The site considered here, on a SUKH-3 immunity protein from an Actinomycetes toxin-antitoxin system, poses a mixed chemical problem. Its strands place aliphatic and aromatic side chains among charged ones, and its loops add further aromatic rings and exposed backbone. A binder has to cover the nonpolar surface while compensating polar groups for the water they lose.

Target sequence: MTVAITPRPLNSRERGVLQLVLSQEFPGAAELLAQIDLVEVYAQWGPESASVDVRVREGAPPSVVSGLVPVRSIVVDEAGSLFGEILLWVADGYLAAIEFAWYGDEPPRTLPEARMISTEVQADQ

The starting binder is a nanobody (VHH): QLQLVESGGGLVQAGGSMRLSCAASRNSGIRLMGWHRQAPGKQRELVAKILLSLPIYADSVKGRFTISRDNTKNTVYLQMNSLKVEDTAVYYCAARDPGSSETYWGQGTQVTVSS

A model of the two together, with the target as the first chain:
């Protein structure tokens, strides 16, 4: 259940994740990267969820990306065990959500540090 | 409500193969799907689960079982090879919605491995 919050800018974990993923080479990446400083977080995907809905303030050009950013972003723990995935969503050319999908029984309350994320740009499949 | 329907179970000889399927009743956003099993007199145990396209397996089935997923159909499959009598159990499909810790369960399908 989505929980509205008082709109806020990205926190340091959210910014770090976006910077890591959006700095990869894919069509439309530069436009999404430029949106980071204009992002507001306005809802969570549940109480204390690390997954959030975002919107981009006016003034940034849209990206050609539609839907899921084509960067596979695998989250591992300190032991290298698979923990989850980061999905970045785009609507109408603008960042729309940051999703942290997880294997475990409990939802993560924070996004991982960027160093825990392994990225691979996806070919069109 | 999310409903999960398993199919493909039945009787098989040891050393044989069998494929289970589980279809979700809606086409929306399910991230984690998987299979658990429960043998008579035992606790339900994880067999395999898959987050989007990334699987994990219980140690007892690694190398013999393969979980896969068709996200366009919200369907998960369990290919079971080199079956052993100890694989005999009711196999349950499980799924979890995004942002939720709540697990939905299927009604189960019987797999019986005879020697």
């Amino acid at each position: 259940m989505t929980v509205a919050i008082t709109p806020r800018p990205l926190n340091s974990r959210e910014r770090g994740v976006l910077q890591l993923v959006l700095s990869q080479e894919f069509p439309g990446a530069a436009e999404l990267l430029a949106q980071i400083d204009l992002v507001e977080v306005y809802a969570q995907w549940g109480p204390e969820s690390a997954s959030v809905d975002v919107r981009v303030r006016e003034g940034a050009p849209p990206s050609v990306v539609s839907g899921l950013v084509p960067v596979r972003s695998i989250v591992v723990d300190e032991a290298g065990s698979l923990f989850g995935e980061i999905l970045l969503w785009v609507a109408d050319g603008y960042l729309a959500a940051i999703e942290f999908a997880w294997y475990g029984d409990e939802p993560p309350r924070t996004l991982p540090e960027a160093r825990m994320i392994s990225t691979e740009v996806q070919a069109d499949q | 409500q999310l409903q999960l329907v398993e199919s493909g179970g039945g009787l098989v000889q040891a050393g044989g193969s069998m494929r289970l399927s589980c279809a979700a009743s809606r086409n929306s956003g399910i991230r984690l799907m998987g299979w658990h099993r429960q043998a008579p007199g035992k606790q339900r145990e994880l067999v395999a689960k898959i987050l989007l396209s990334l699987p994990i397996y219980a140690d007892s089935v690694k190398g013999r079982f393969t979980i896969s997923r068709d996200n366009t159909k919200n369907t998960v499959y369990l290919q079971m090879n080199s079956l052993k009598v100890e694989d005999t159990a009711v196999y349950y499909c499980a799924a979890r919605d995004p942002g939720s810790s709540e697990t939905y369960w299927g009604q189960g399908t019987q797999v019986t491995v005879s020697s």

All structures and binding changes come from computational prediction, and none is measured in the laboratory. Residues are numbered sequentially along each chain, not by an antibody scheme. Each trial mutates the reference, the best binder so far, which is initially the starting design.

Trial 1 makes Lys49Leu in CDR2, where the lysine lies against target Tyr103 and hydrogen-bonds to its backbone. Computed binding goes down sharply, and the variant cannot be placed reliably on the target. Leucine offers nonpolar surface but no side-chain donor, which suggests that the lysine's amine or its reach is important.

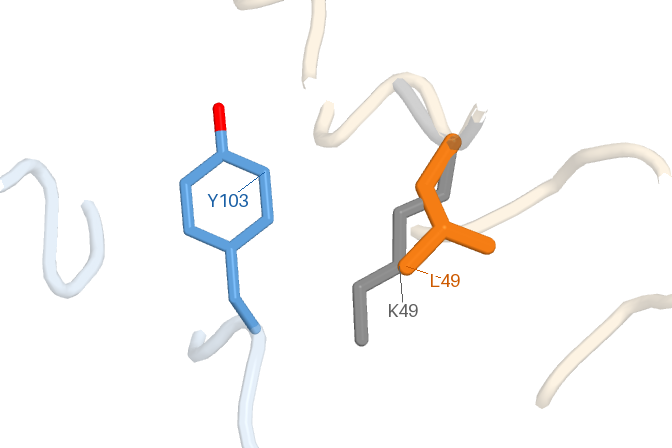
Lys49Leu overlaid on the reference pose, with the old side chain in gray, the new one in orange and target Tyr103 in blue. In every panel, a dashed line is a polar contact in that particular model; some don't hold up in repeat predictions, and the text doesn't count them.

Trial 2 tests Arg96Val in CDR3. The arginine rests on target Trp102 and hydrogen-bonds to the backbone of Trp102 and Gly104. The variant scores far below the reference and has no dependable predicted pose. A short, nonpolar valine presumably can neither reach these backbone groups nor satisfy them.

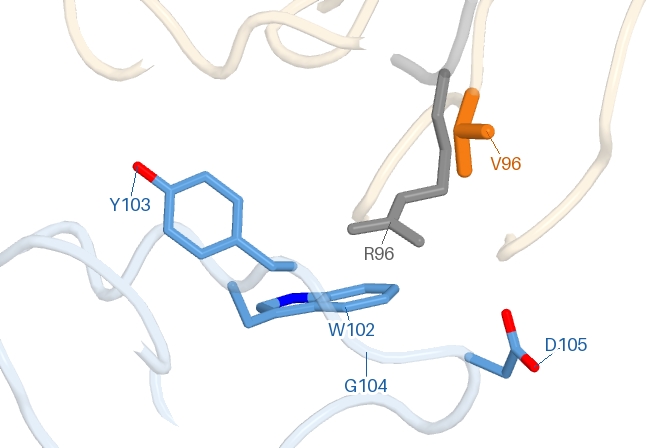
Arg96Val beside target Trp102, Tyr103, Gly104 and Asp105.

In trial 3, Leu54Trp enlarges a CDR2 residue that contacts target Arg72, Ile74 and Leu82 and forms a backbone hydrogen bond with target Tyr103. Computed binding goes down by a large margin, leaving the binding mode uncertain. The indole may be too bulky for the space that leucine fills, and accommodating it could displace the bonded backbone.

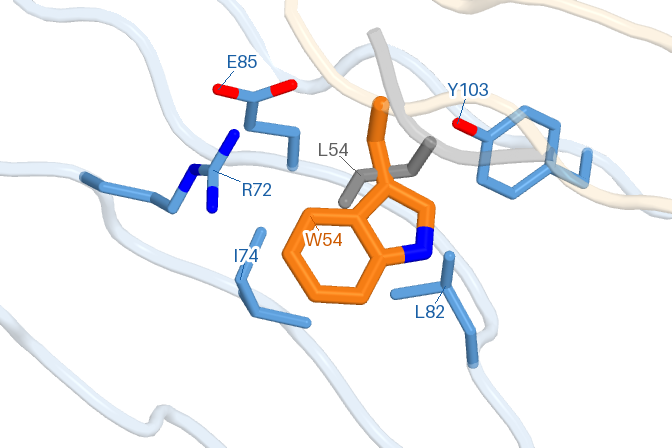
Leu54Trp among target Arg72, Ile74, Leu82, Glu85 and Tyr103.

Trial 4 introduces Arg31Asn in CDR1, where the arginine lies against target Glu99 and forms a salt bridge with it. The result is far below the reference, with no trustworthy placement of the binder. Asparagine is shorter and neutral, so loss of the ion pair is a likely contributor.

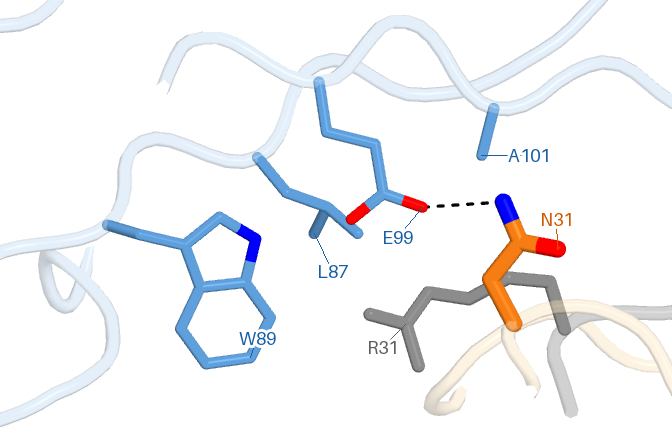
Arg31Asn near target Leu87, Trp89, Glu99 and Ala101.

Trial 5 combines Ser53Glu + Arg96Ile. The CDR2 serine hydrogen-bonds to target Arg72, while the arginine engages target Trp102 and Gly104. Computed binding goes down steeply, and the pose is too uncertain to show whether the glutamate pairs with Arg72. Given trial 2, removing the binder's arginine could account for the loss, but the two effects are not separated.

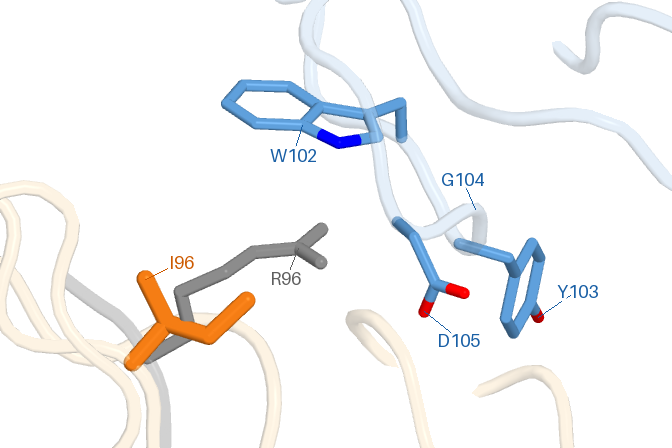
Arg96Ile overlaid on the reference pose, beside target Trp102, Tyr103, Gly104 and Asp105.

Trial 6 makes Leu51Phe at a CDR2 position nestled against target Gly84, Ala101, Trp102 and Tyr103. This variant scores far below the reference, and no convincing complex emerges. Because phenylalanine is also hydrophobic, the probable difficulty is shape: a larger, flat ring may not fit where a branched chain does.

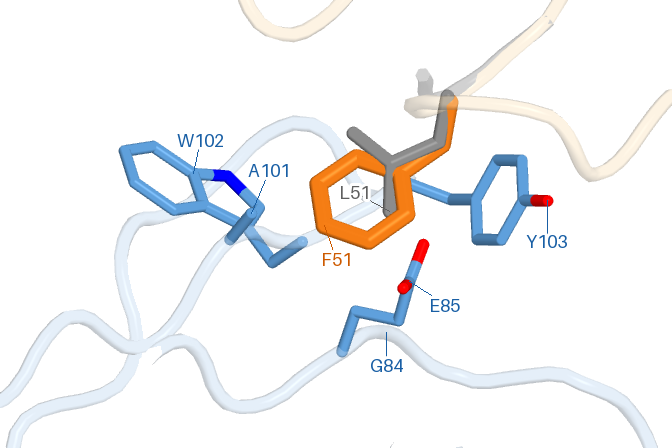
Leu51Phe overlaid on the reference pose, among target Gly84, Glu85, Ala101, Trp102 and Tyr103.

In trial 7, Leu52Gly removes the CDR2 side chain that covers target Glu85 and Leu87. Computed binding goes far down, and the binder's position becomes ill-defined. Glycine gives up the nonpolar contact and allows the loop more freedom, and either could contribute.

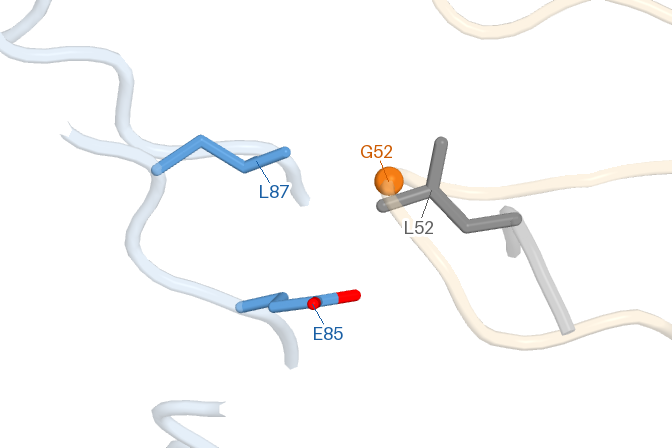
Leu52Gly beside target Glu85 and Leu87.

Trial 8 returns to the salt bridge with target Glu99 through Arg31Lys, which keeps the positive charge. The variant scores far below the reference, again without a reliable pose. Taken with the asparagine result, this implies that charge alone is insufficient. Arginine's greater reach and its planar guanidinium group, able to engage both oxygens of a carboxylate, may be what suits this position.

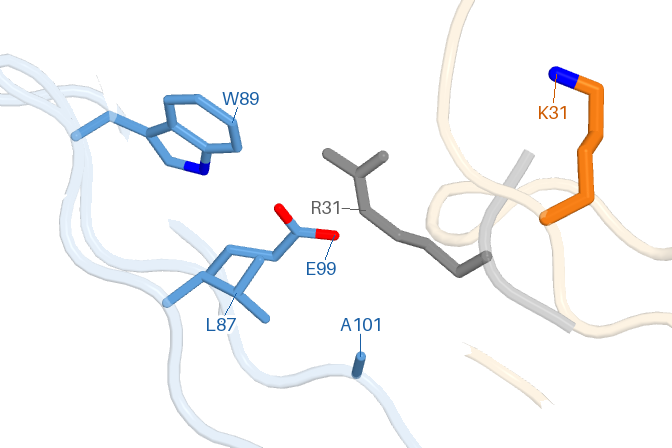
Arg31Lys overlaid on the reference pose, near target Leu87, Trp89, Glu99 and Ala101.

Trial 9 pairs Leu51His + Pro98Leu. The leucine being replaced sits against target Gly84 and Ala101 through Tyr103, and the CDR3 proline against target Trp45. Computed binding goes down heavily, and new contacts cannot be assigned with confidence. A poorly fitting ring at binder position 51 would agree with trial 6, although neither mutation is tested alone.

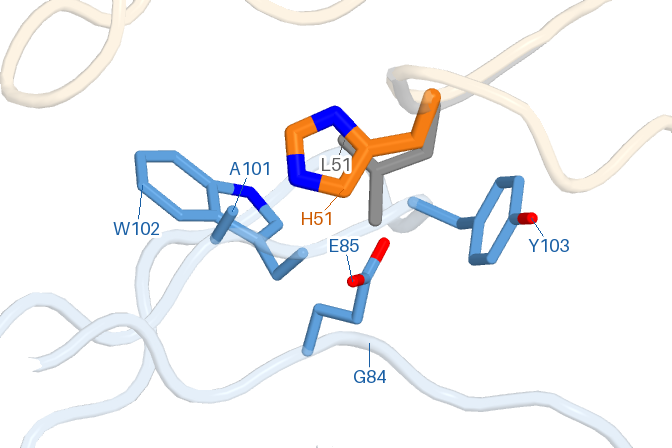
Leu51His overlaid on the reference pose, among target Gly84, Glu85, Ala101, Trp102 and Tyr103.

Trial 10 combines Ile56Lys + Thr103Tyr. The CDR2 isoleucine touches target Tyr103, whereas the CDR3 threonine makes no persistent contact. Computed binding goes up, and both mutations pass into the new reference. Binder Lys56 keeps the contact with target Tyr103, extends to target Leu82 and hydrogen-bonds to its backbone. The binder's own Tyr103 only grazes target Tyr103 and Asp105. Lysine plausibly helps by adding a donor at the end of a nonpolar stem, but the gain belongs to the pair.

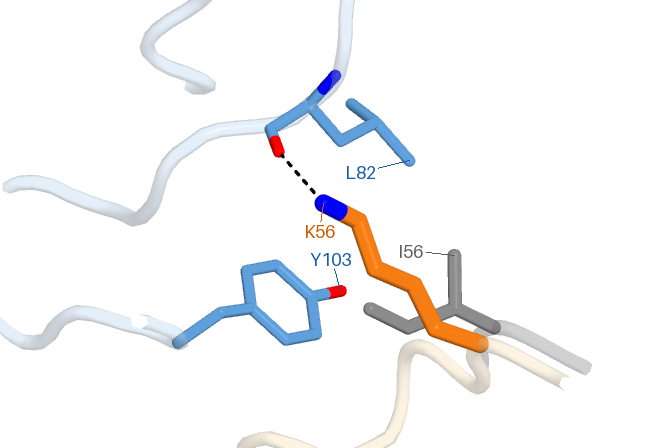
Ile56Lys beside target Leu82 and Tyr103.

Trial 11 makes Pro98Val, replacing the proline that leans on target Trp45. Computed binding is essentially unchanged, so the reference stays. Valine also contacts Trp45, while binder Lys56 loses its packing against target Leu82. One small nonpolar residue appears to serve about as well as the other here, with no special need for the proline ring.

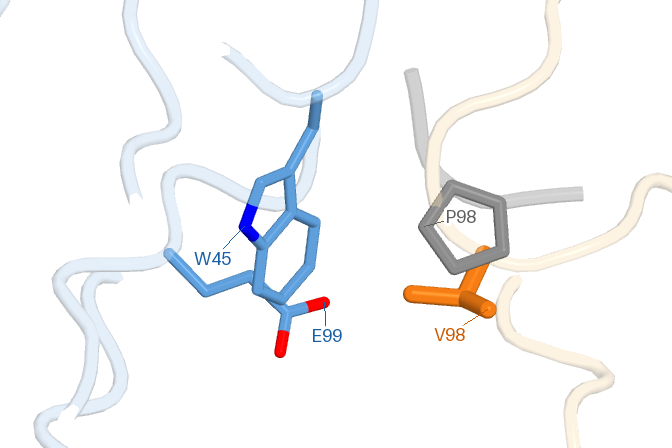
Pro98Val near target Trp45 and Glu99.

In trial 12, Arg96Tyr puts an aromatic residue in place of the arginine bonded to the backbone of target Trp102 and Gly104. The variant scores far below the reference, and its placement is unresolved. Tyrosine is large and can donate a hydrogen bond, but a hydroxyl on a rigid ring probably cannot bridge backbone groups as guanidinium does.

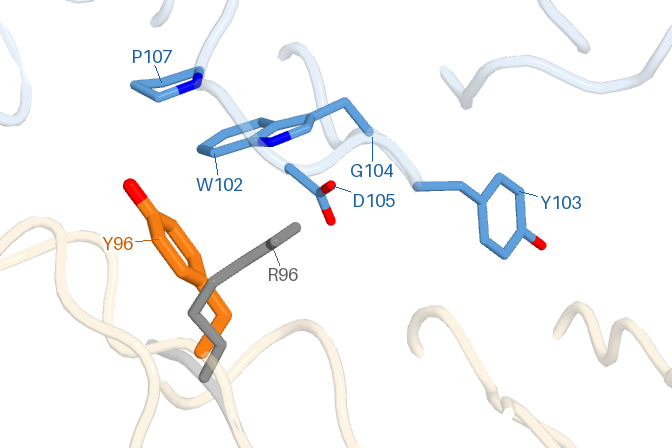
Arg96Tyr beside target Trp102, Tyr103, Gly104, Asp105 and Pro107.

Trial 13 tests Lys56Ala, shortening the side chain that touches target Leu82 and Tyr103 and bonds to the Leu82 backbone. Computed binding goes down, and lysine is retained. Alanine still meets target Tyr103 but no longer reaches Leu82. This supports a contribution from the lysine in trial 10, without establishing what the accompanying tyrosine adds.

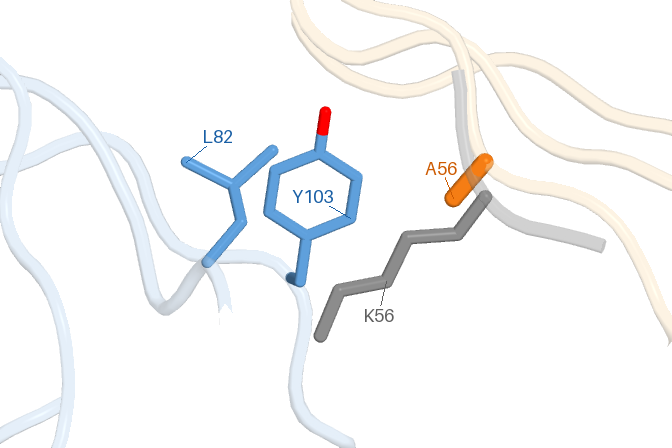
Lys56Ala beside target Leu82 and Tyr103.

Trial 14 makes Pro98Arg at the contact with target Trp45. The variant scores above the reference and replaces it. Arginine lies against Trp45, as proline and valine do, so the contact partner alone does not explain the gain. A cation interacting with the indole ring, or attraction to nearby target Glu99, is possible, although no salt bridge is seen for this residue.

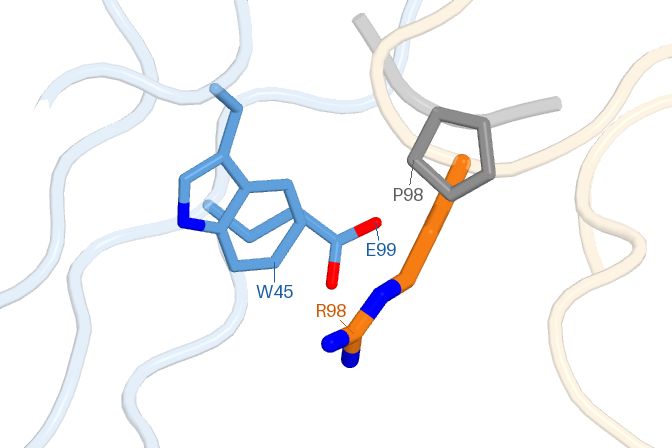
Pro98Arg near target Trp45 and Glu99.

Trial 15 combines Leu52Gly + Gly99Ser. The leucine covers target Glu85 and Leu87, and the CDR3 glycine just brushes target Trp45 and Trp102. Computed binding goes down, and neither mutation is kept. Binder Gly52 has no lasting contact, while Ser99 rests on target Trp45 and forms a backbone-to-backbone hydrogen bond with target Met1. Binder Arg31 also gains contact with target Ala101, and binder Leu54 with target Glu85. In light of trial 7, these additions probably fail to offset the missing leucine, though the serine's own effect is unknown.

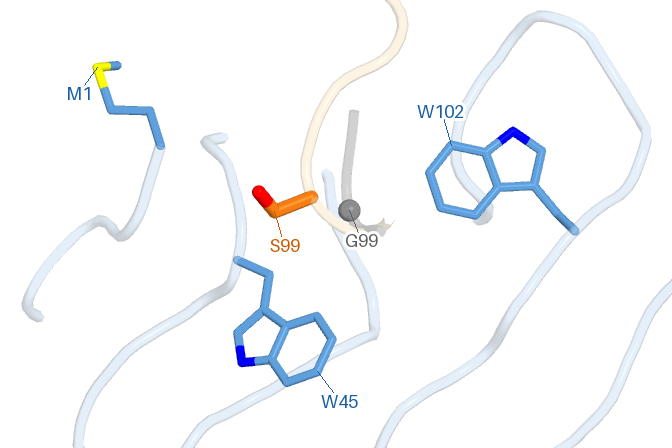
Gly99Ser near target Met1, Trp45 and Trp102.

Trial 16 introduces Arg96Asn, a smaller polar residue where arginine engages target Trp102 and Gly104. It scores far below the reference. Asparagine makes no consistent contact, and a hydrogen bond that the reference now has between binder Tyr103 and target Asp105 also disappears. Together with the other replacements at position 96, this suggests a need for both length and multiple donors, and perhaps a role in positioning the rest of CDR3.

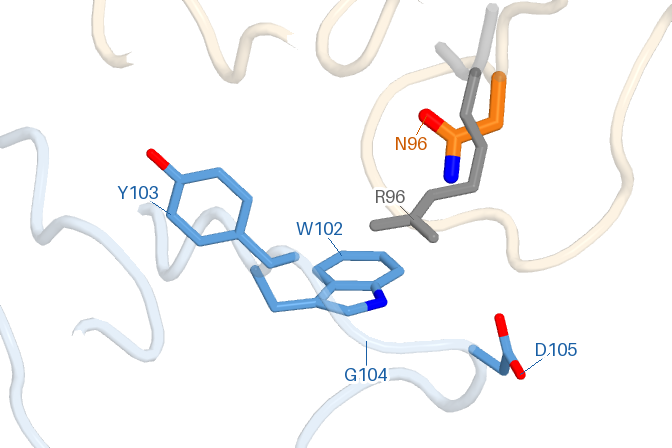
Arg96Asn beside target Trp102, Tyr103, Gly104 and Asp105.

Trial 17 makes Asp97Leu at a CDR3 position with no sustained contact with the target. Computed binding goes up, and the variant becomes the reference. Leucine likewise stays clear of the target, so contacts do not explain the result. It may alter the loop's conformational preference, or removing a negative charge between binder Arg96 and Arg98 may suit a site with several acidic residues.

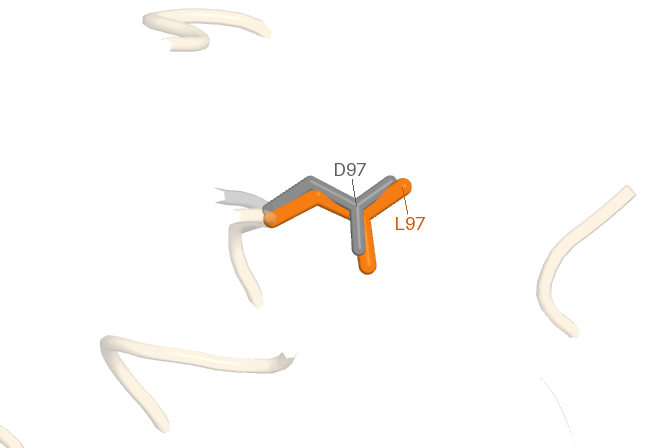
Asp97Leu, with no target residue close enough to be drawn.

The best design overall carries Ile56Lys + Asp97Leu + Pro98Arg + Thr103Tyr. It scores far above the starting design, and its interface is predicted with confidence.

Its sequence is: QLQLVESGGGLVQAGGSMRLSCAASRNSGIRLMGWHRQAPGKQRELVAKILLSLPKYADSVKGRFTISRDNTKNTVYLQMNSLKVEDTAVYYCAARLRGSSEYYWGQGTQVTVSS

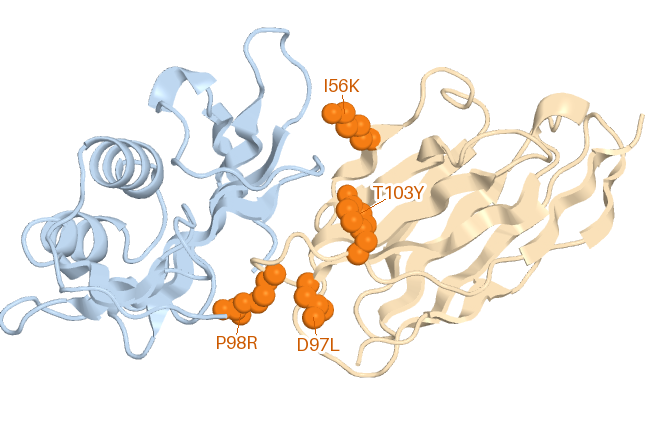
The whole final complex, with the target in pale blue, the binder in pale orange and side chains that differ from the start as orange spheres.

The predictions favor a binder that combines closely fitted aliphatic residues with long, positively charged hydrogen-bond donors. In CDR2, leucine is preferred at position 51 against target Gly84 and Ala101 through Tyr103, at 52 over target Glu85 and Leu87, and at 54 against target Ile74 and Leu82. Around these, binder Arg31 pairs with target Glu99, and three basic residues bond to the target's backbone: Lys49 at Tyr103, Lys56 at Leu82, and Arg96 at Trp102 and Gly104.

Beside target Trp45, arginine is favored over proline or valine at binder position 98, and leucine is favored over aspartate at 97 despite making no direct contact. Binder Ser53 and Tyr103 add hydrogen bonds to target Arg72 and Asp105, respectively, though their separate contributions are untested. The predictions argue against aromatic rings at binder positions 51 and 54, glycine at 52, and nonpolar replacements for the lysines at 49 and 56. They also disfavor every substitute tried for Arg31 and Arg96, including a lysine at 31 that preserves the charge.